# A minibinder against a DUF4174 domain-containing protein

Target sequence: MRSALILSITLLYSATAWTYPAYATHYQHRSVIYFAPTNDEHVKQFLLETLINDCELQDRDLITMVVTEDGFTNPVWVKHEFNLSALFDVYDVKPGSHTAVLIGKDGTEKLRWGKQTNWELIKQTIDVMPIRQYEIETRNSPCSA

Starting binder, 63 residues: MTLEEFLRRFAAYLEKEGSKSARKYARLVRRALRRGRFARGAKLFKEYVEENEAPMSKFYDLL

The site on this DUF4174 domain-containing protein lay mainly along a helical stretch, with nonpolar L47, L48, L51 and I52 bordered by E41, K44, Q45 and D54. The binder met it with helices 1, 3 and 4 and its final residue. All structures and binding effects here were computed, and would need confirming by experiment. Each variant was made from the best design so far, called the parent, and compared with it.

## The rim of the interface

The first swap was K to R at position 46, where the lysine in helix 3 grazed the target's I52. Benchmarked against the parent, the variant ranked about equally for predicted binding. The arginine lay against I52 and hydrogen-bonded to its backbone, but the added contact brought no clear benefit, and the lysine stayed.

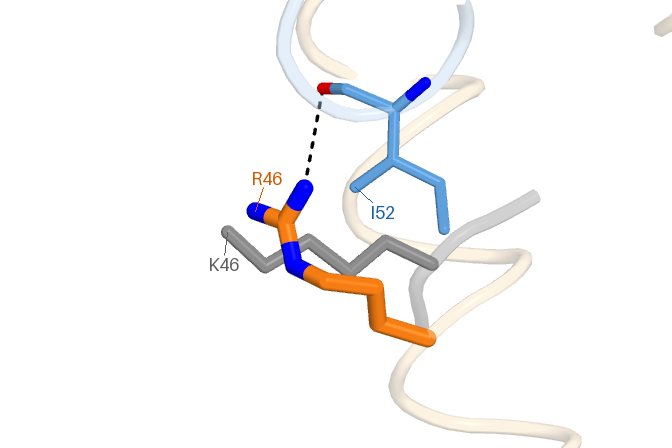
K to R at position 46 beside the target's I52, with the old side chain gray, the new one orange and target residues blue. The close-ups each come from a single predicted structure, whose polar contacts are dashed; the discussion ignores those that don't recur across predictions.

Next came A to I at position 39, also in helix 3, where the alanine brushed the target's P142 and A145. With isoleucine in the binder, predicted affinity fell. The new side chain rested on the target's C55, though its branched bulk may have fitted this edge poorly.

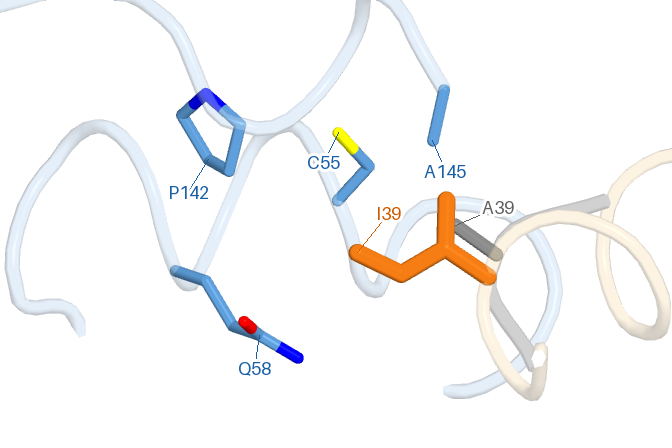
A to I at position 39, with the target's C55, Q58, P142 and A145.

M to E at position 1 replaced a methionine in faint contact with the target's N74. After this swap, modelled affinity was lower. The glutamate found no lasting partner, and so small a change in contacts did not explain the result.

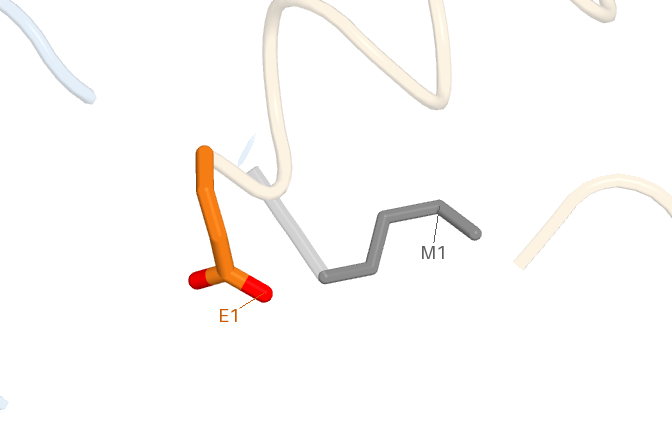
M to E at position 1, with the old binder laid onto the new pose and no target residue near enough to draw.

## Helix 4 and the neighbouring helices

Y to H at position 60 altered a helix 4 residue that lay across the target's E41, K44, Q45 and L48 and hydrogen-bonded to Q45. The outcome was a predicted gain in binding, and this variant became the parent. The histidine gave up L48 but stayed against K44 and hydrogen-bonded to both E41 and Q45, suggesting that a compact polar ring suited this patch. Elsewhere, the binder's M1 gained the target's L51 and its A42 gained I52, while its L3 and L63 lost D54 and L47, respectively.

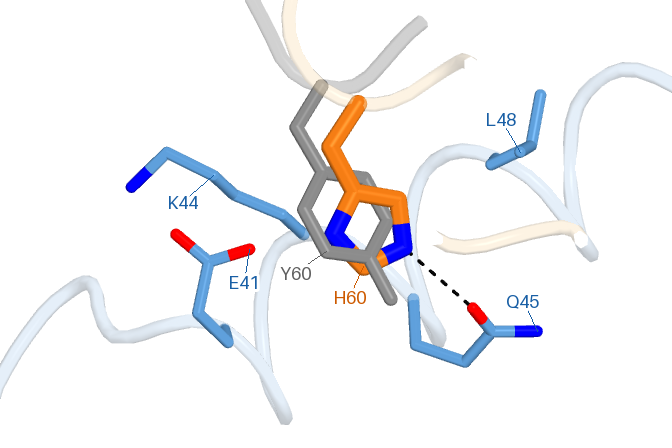
Y to H at position 60, with the target's E41, K44, Q45 and L48.

The following variant combined F to L at position 6, F to H at position 45 and H to F at position 60. F6 had covered the target's L48 and L51, F45 its L48 and I52, and H60 had bonded to its E41 and Q45. Predicted affinity was greatly diminished versus the parent, and no reliable binding pose emerged. Weakening the nonpolar core while removing hydrogen bonds was a plausible cause, but the effects could not be separated.

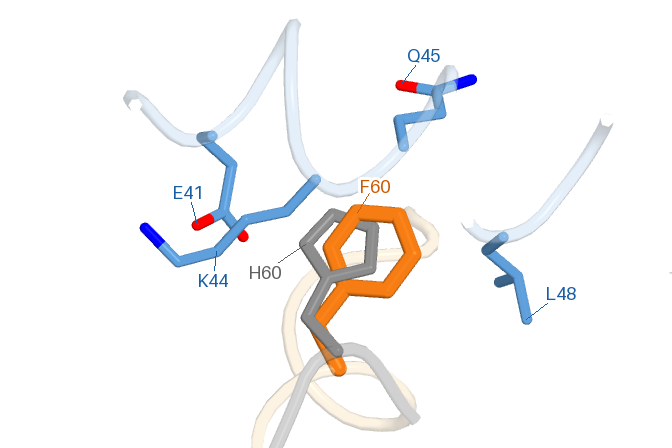
H to F at position 60, with the target's E41, K44, Q45 and L48.

A to N at position 39 came with K to H at position 46 and F to Y at position 59. The old residues had, respectively, skimmed the target's C55, rested on I52 and skimmed L48. Set against the parent, the variant ranked lower for predicted binding. The asparagine met C55, the histidine kept I52 and the binder's M56 gained the target's Q45, but the tyrosine held no stable contact. Enlarging position 39 may again have contributed.

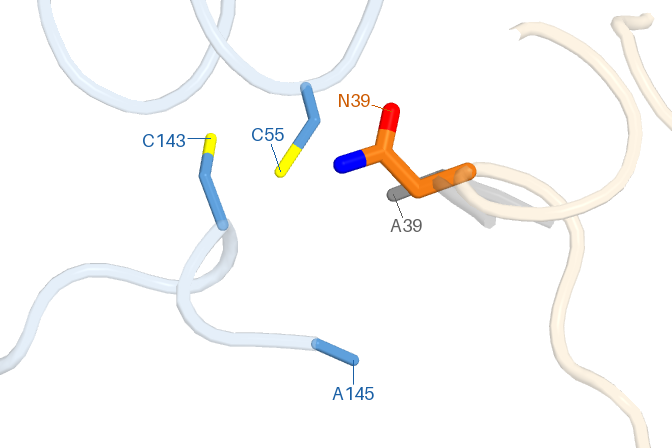
A to N at position 39, with the target's C55, C143 and A145.

Another variant joined L to V at position 3, F to V at position 45 and K to L at position 46. L3 had touched the target's L51, F45 its L48 and I52, and K46 its I52. With these swaps in place, predicted affinity held, and the parent was kept. V3 reached the target's L51 and D54, V45 only grazed I52, L46 stayed on I52, and the binder's M1 lost L51. Position 45 could evidently do without a ring here, perhaps because the neighbouring leucine compensated.

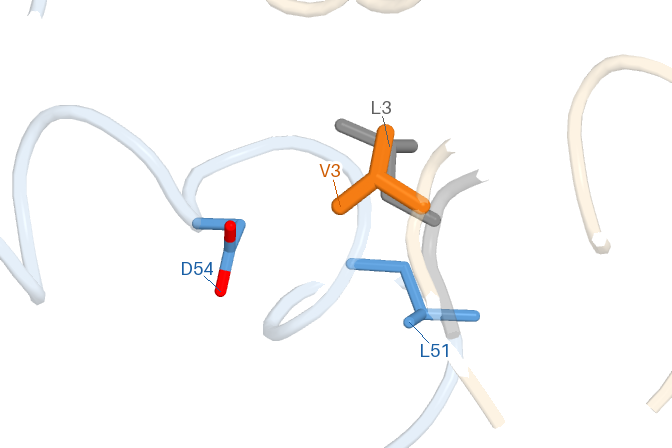
L to V at position 3, with the target's L51 and D54.

A to V at position 39 was then paired with H to R at position 60 and L to M at position 63. A39 had brushed the target's C55, H60 had bonded to E41 and Q45, and L63 had leaned on K44 and L48. After these swaps, computed affinity was lower. Yet the valine met C55, the arginine formed a salt bridge and a backbone hydrogen bond with E41, and the methionine covered L47, L48 and L51. The binder's K46 also bonded to the target's N53. Bulk at position 39 or the lost hydrogen bond to Q45 may have outweighed these additions.

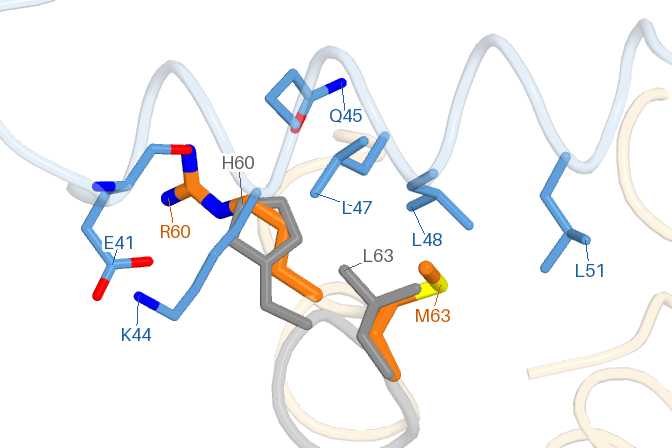
H to R at position 60 and L to M at position 63, with the target's E41, K44, Q45, L47, L48 and L51.

## Along helix 4

S to P at position 57 changed a serine that only just reached the target's Q45. The outcome was a predicted loss of binding. The proline made the same faint contact, so the cost probably lay within the binder, where its rigid ring and missing backbone hydrogen could have disturbed helix 4.

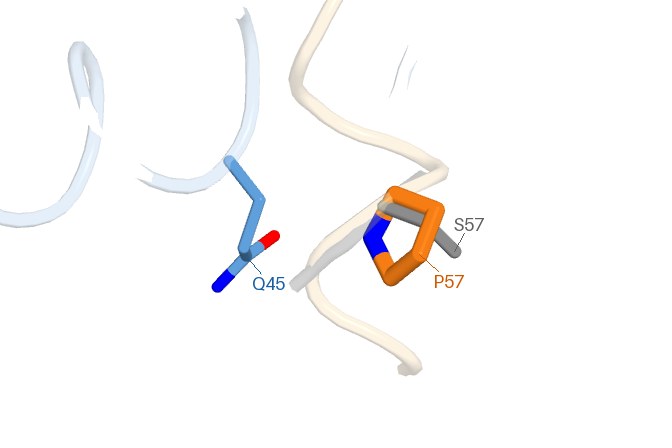
S to P at position 57, with the target's Q45.

H to Q at position 60 replaced the ring that bonded to the target's E41 and Q45 and lay against K44 and Q45. Modelled affinity was diminished relative to the parent. The glutamine still touched K44 and bonded to Q45 and the backbone of E41. Hydrogen bonding alone thus seemed insufficient, and histidine's flat, rigid shape may also have mattered.

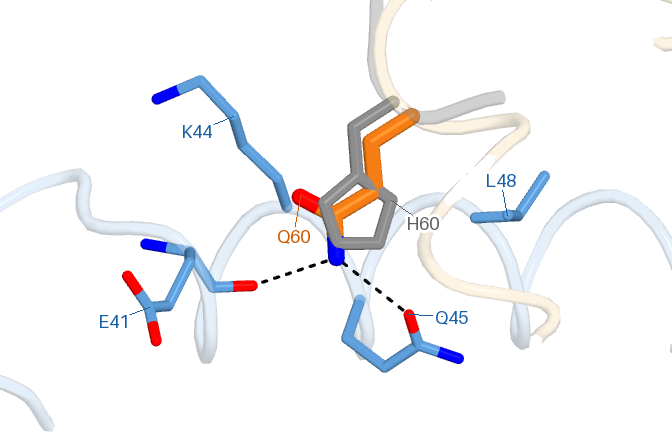
H to Q at position 60, with the target's E41, K44, Q45 and L48.

M to R at position 56 altered a side chain seated on the target's L48 and I52. Compared with the parent, the variant ranked far lower for predicted binding. The arginine made only glancing contact with the target's Q45, L48, E49 and I52. A charged group, costly to strip of water, was probably ill suited to this nonpolar surface, even with E49 nearby.

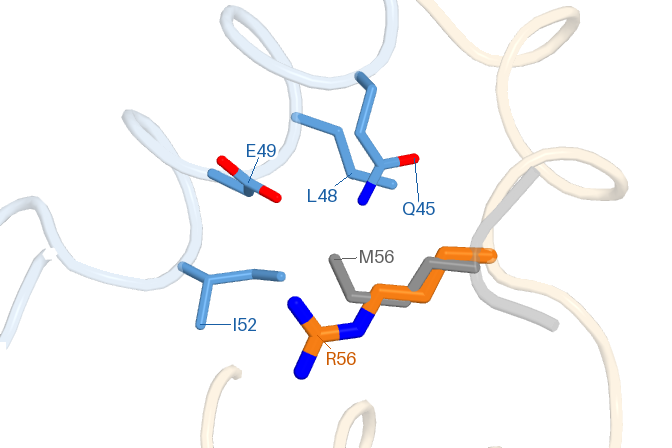
M to R at position 56, with the target's Q45, L48, E49 and I52.

## The central patch and its surroundings

F to K at position 6 was combined with F to Y at position 45 and S to V at position 57. The phenylalanines had together covered the target's L48, L51 and I52, while the serine grazed its Q45. With these swaps in the binder, predicted affinity fell steeply, and the complex could not be modelled with confidence. A lysine facing leucines was a likely liability, although it was not tested alone.

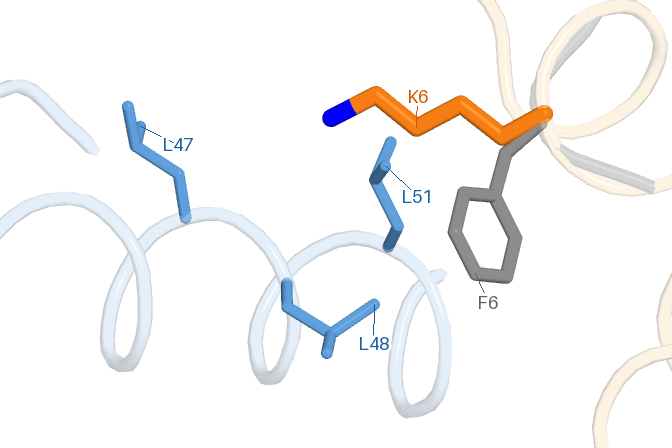
F to K at position 6, with the variant laid onto the earlier pose beside the target's L47, L48 and L51.

The next variant carried A to L at position 42, F to H at position 45 and L to H at position 63. A42 had touched the target's I52, F45 its L48 and I52, and L63 its K44 and L48. Afterwards, predicted affinity was much lower. The binder took a different pose, with its L42 on the target's Y23, its H45 bonded to Y23 and resting on F82, and its H63 without a steady partner. Added bulk and polarity together may have spoiled the original fit.

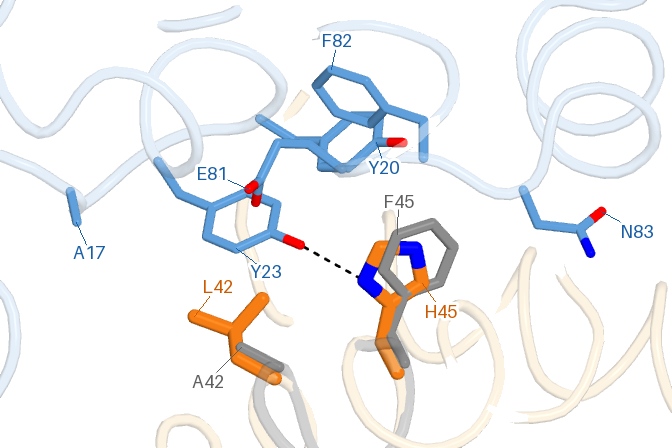
F to H at position 45 and A to L at position 42, with the old binder laid onto the new pose near the target's Y20, Y23, E81 and F82.

E to N at position 53 changed a binder loop residue with no persistent target contact. The outcome was a predicted gain in binding, making this variant the parent. The asparagine had no such contact either, so the interface offered no direct explanation. It may have steadied the loop before helix 4 or eased repulsion from the site's acidic residues.

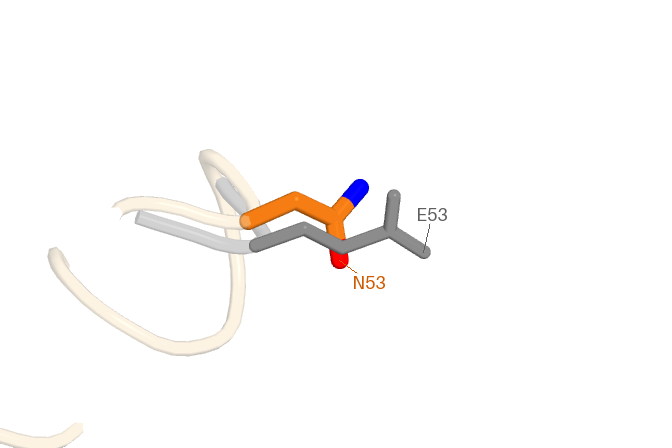
E to N at position 53, with no target residue near enough to draw.

K to E at position 46 came with M to W at position 56 and H to L at position 60. In this parent, K46 touched the target's I52, M56 its L48, and H60 its E41, K44 and Q45. Predicted affinity was roughly retained, and the parent stayed. The glutamate kept I52, the tryptophan spread over L48, E49 and I52, and the binder's F6 gained I52. The leucine lay on E41, K44 and L48 without histidine's hydrogen bonds, a loss that the broader nonpolar cover may have offset.

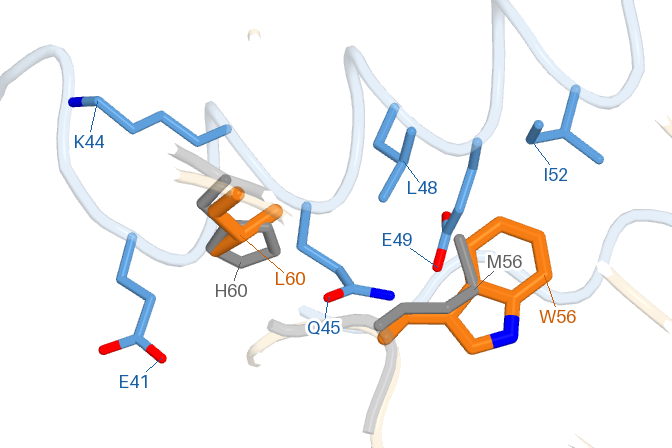
H to L at position 60 and M to W at position 56, with the target's E41, K44, Q45, L48, E49 and I52.

F to Q at position 45 removed a ring that lay on the target's L48 and I52. Benchmarked against the parent, the variant ranked far lower for predicted binding. The glutamine kept only I52, and the binder's L3 lost the target's L51. Since valine had been tolerated in one combination, polarity seemed a likelier cause than size alone.

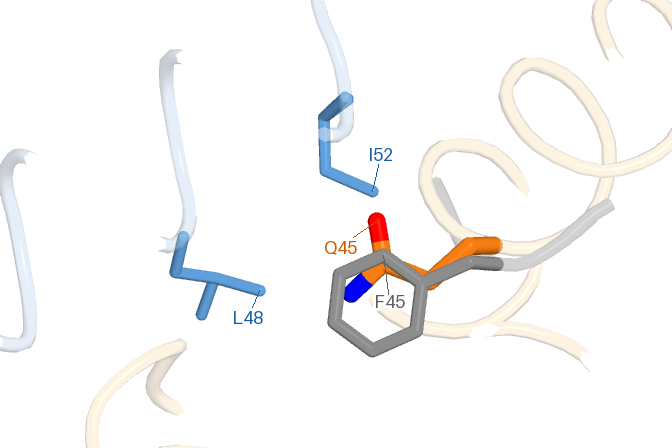
F to Q at position 45, with the target's L48 and I52.

L to V at position 3 was joined by F to L at position 45 and M to F at position 56. L3 had met the target's L51, F45 its L48 and I52, and M56 its L48. With these swaps in place, modelled affinity fell sharply. V3 touched the target's L51 and D54, the binder's L45 and F56 each touched L48 and I52, and its M1 lost L51. These contacts did not account for so large a drop, which suggested that nonpolar character alone did not ensure a good fit.

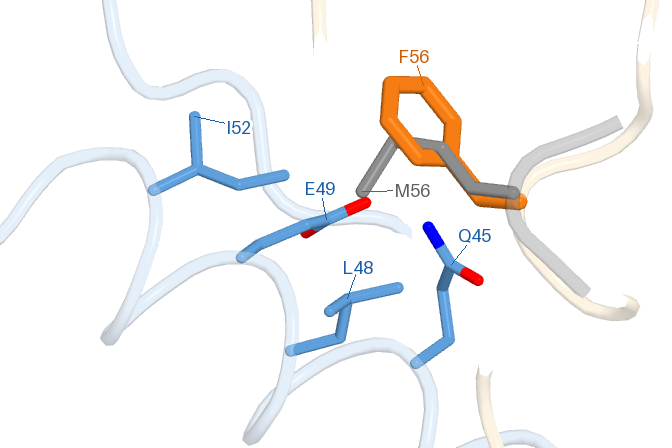
M to F at position 56, with the target's Q45, L48, E49 and I52.

M to W at position 56 was also tried with H to Y at position 60 and L to M at position 63. M56 had rested on the target's L48, H60 had bonded to E41 and Q45, and L63 had touched K44 and L48. After these swaps, predicted affinity was higher, and all were kept. The tryptophan covered the target's Q45, L48, E49 and I52, the tyrosine spanned E41, K44, Q45 and L48 with a hydrogen bond to Q45, and the methionine reached K44, L47, L48 and L51. The binder's F6 gained I52, and its L3 traded L51 for D54. Fuller enclosure of L48 may have helped, but no single swap could take the credit.

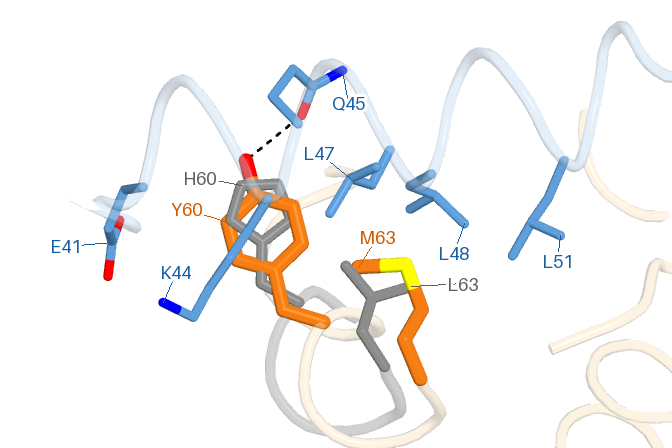
H to Y at position 60 and L to M at position 63, with the target's E41, K44, Q45, L47, L48 and L51.

## The whole interface

That last variant was the best overall, with a confidently modelled interface and predicted binding far above the start. It carried N53, W56 and M63, while position 60 had returned to tyrosine.

Final binder: MTLEEFLRRFAAYLEKEGSKSARKYARLVRRALRRGRFARGAKLFKEYVEENNAPWSKFYDLM

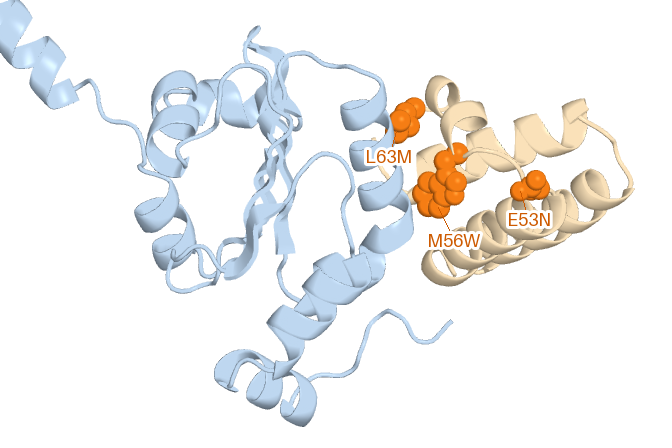
The final complex, with the target pale blue, the binder pale orange and side chains that differ from the start as orange spheres.

The predictions favored close nonpolar cover of the target's L47, L48, L51 and I52, supplied by the binder's F6, F45, W56 and M63. At binder position 60 they favored a ring able to hydrogen-bond to the target's Q45: histidine in the original setting, and tyrosine in the company of W56 and M63. Away from the core, they preferred alanine at binder position 39, methionine over glutamate at position 1 and asparagine over glutamate at position 53, while position 46 appeared tolerant.

They disfavored a polar side chain at binder position 45, arginine at 56 and proline at 57. Replacing F6 and enlarging A42 also fared badly, though only in combinations. Extra contacts, even a salt bridge, did not by themselves bring better predicted binding.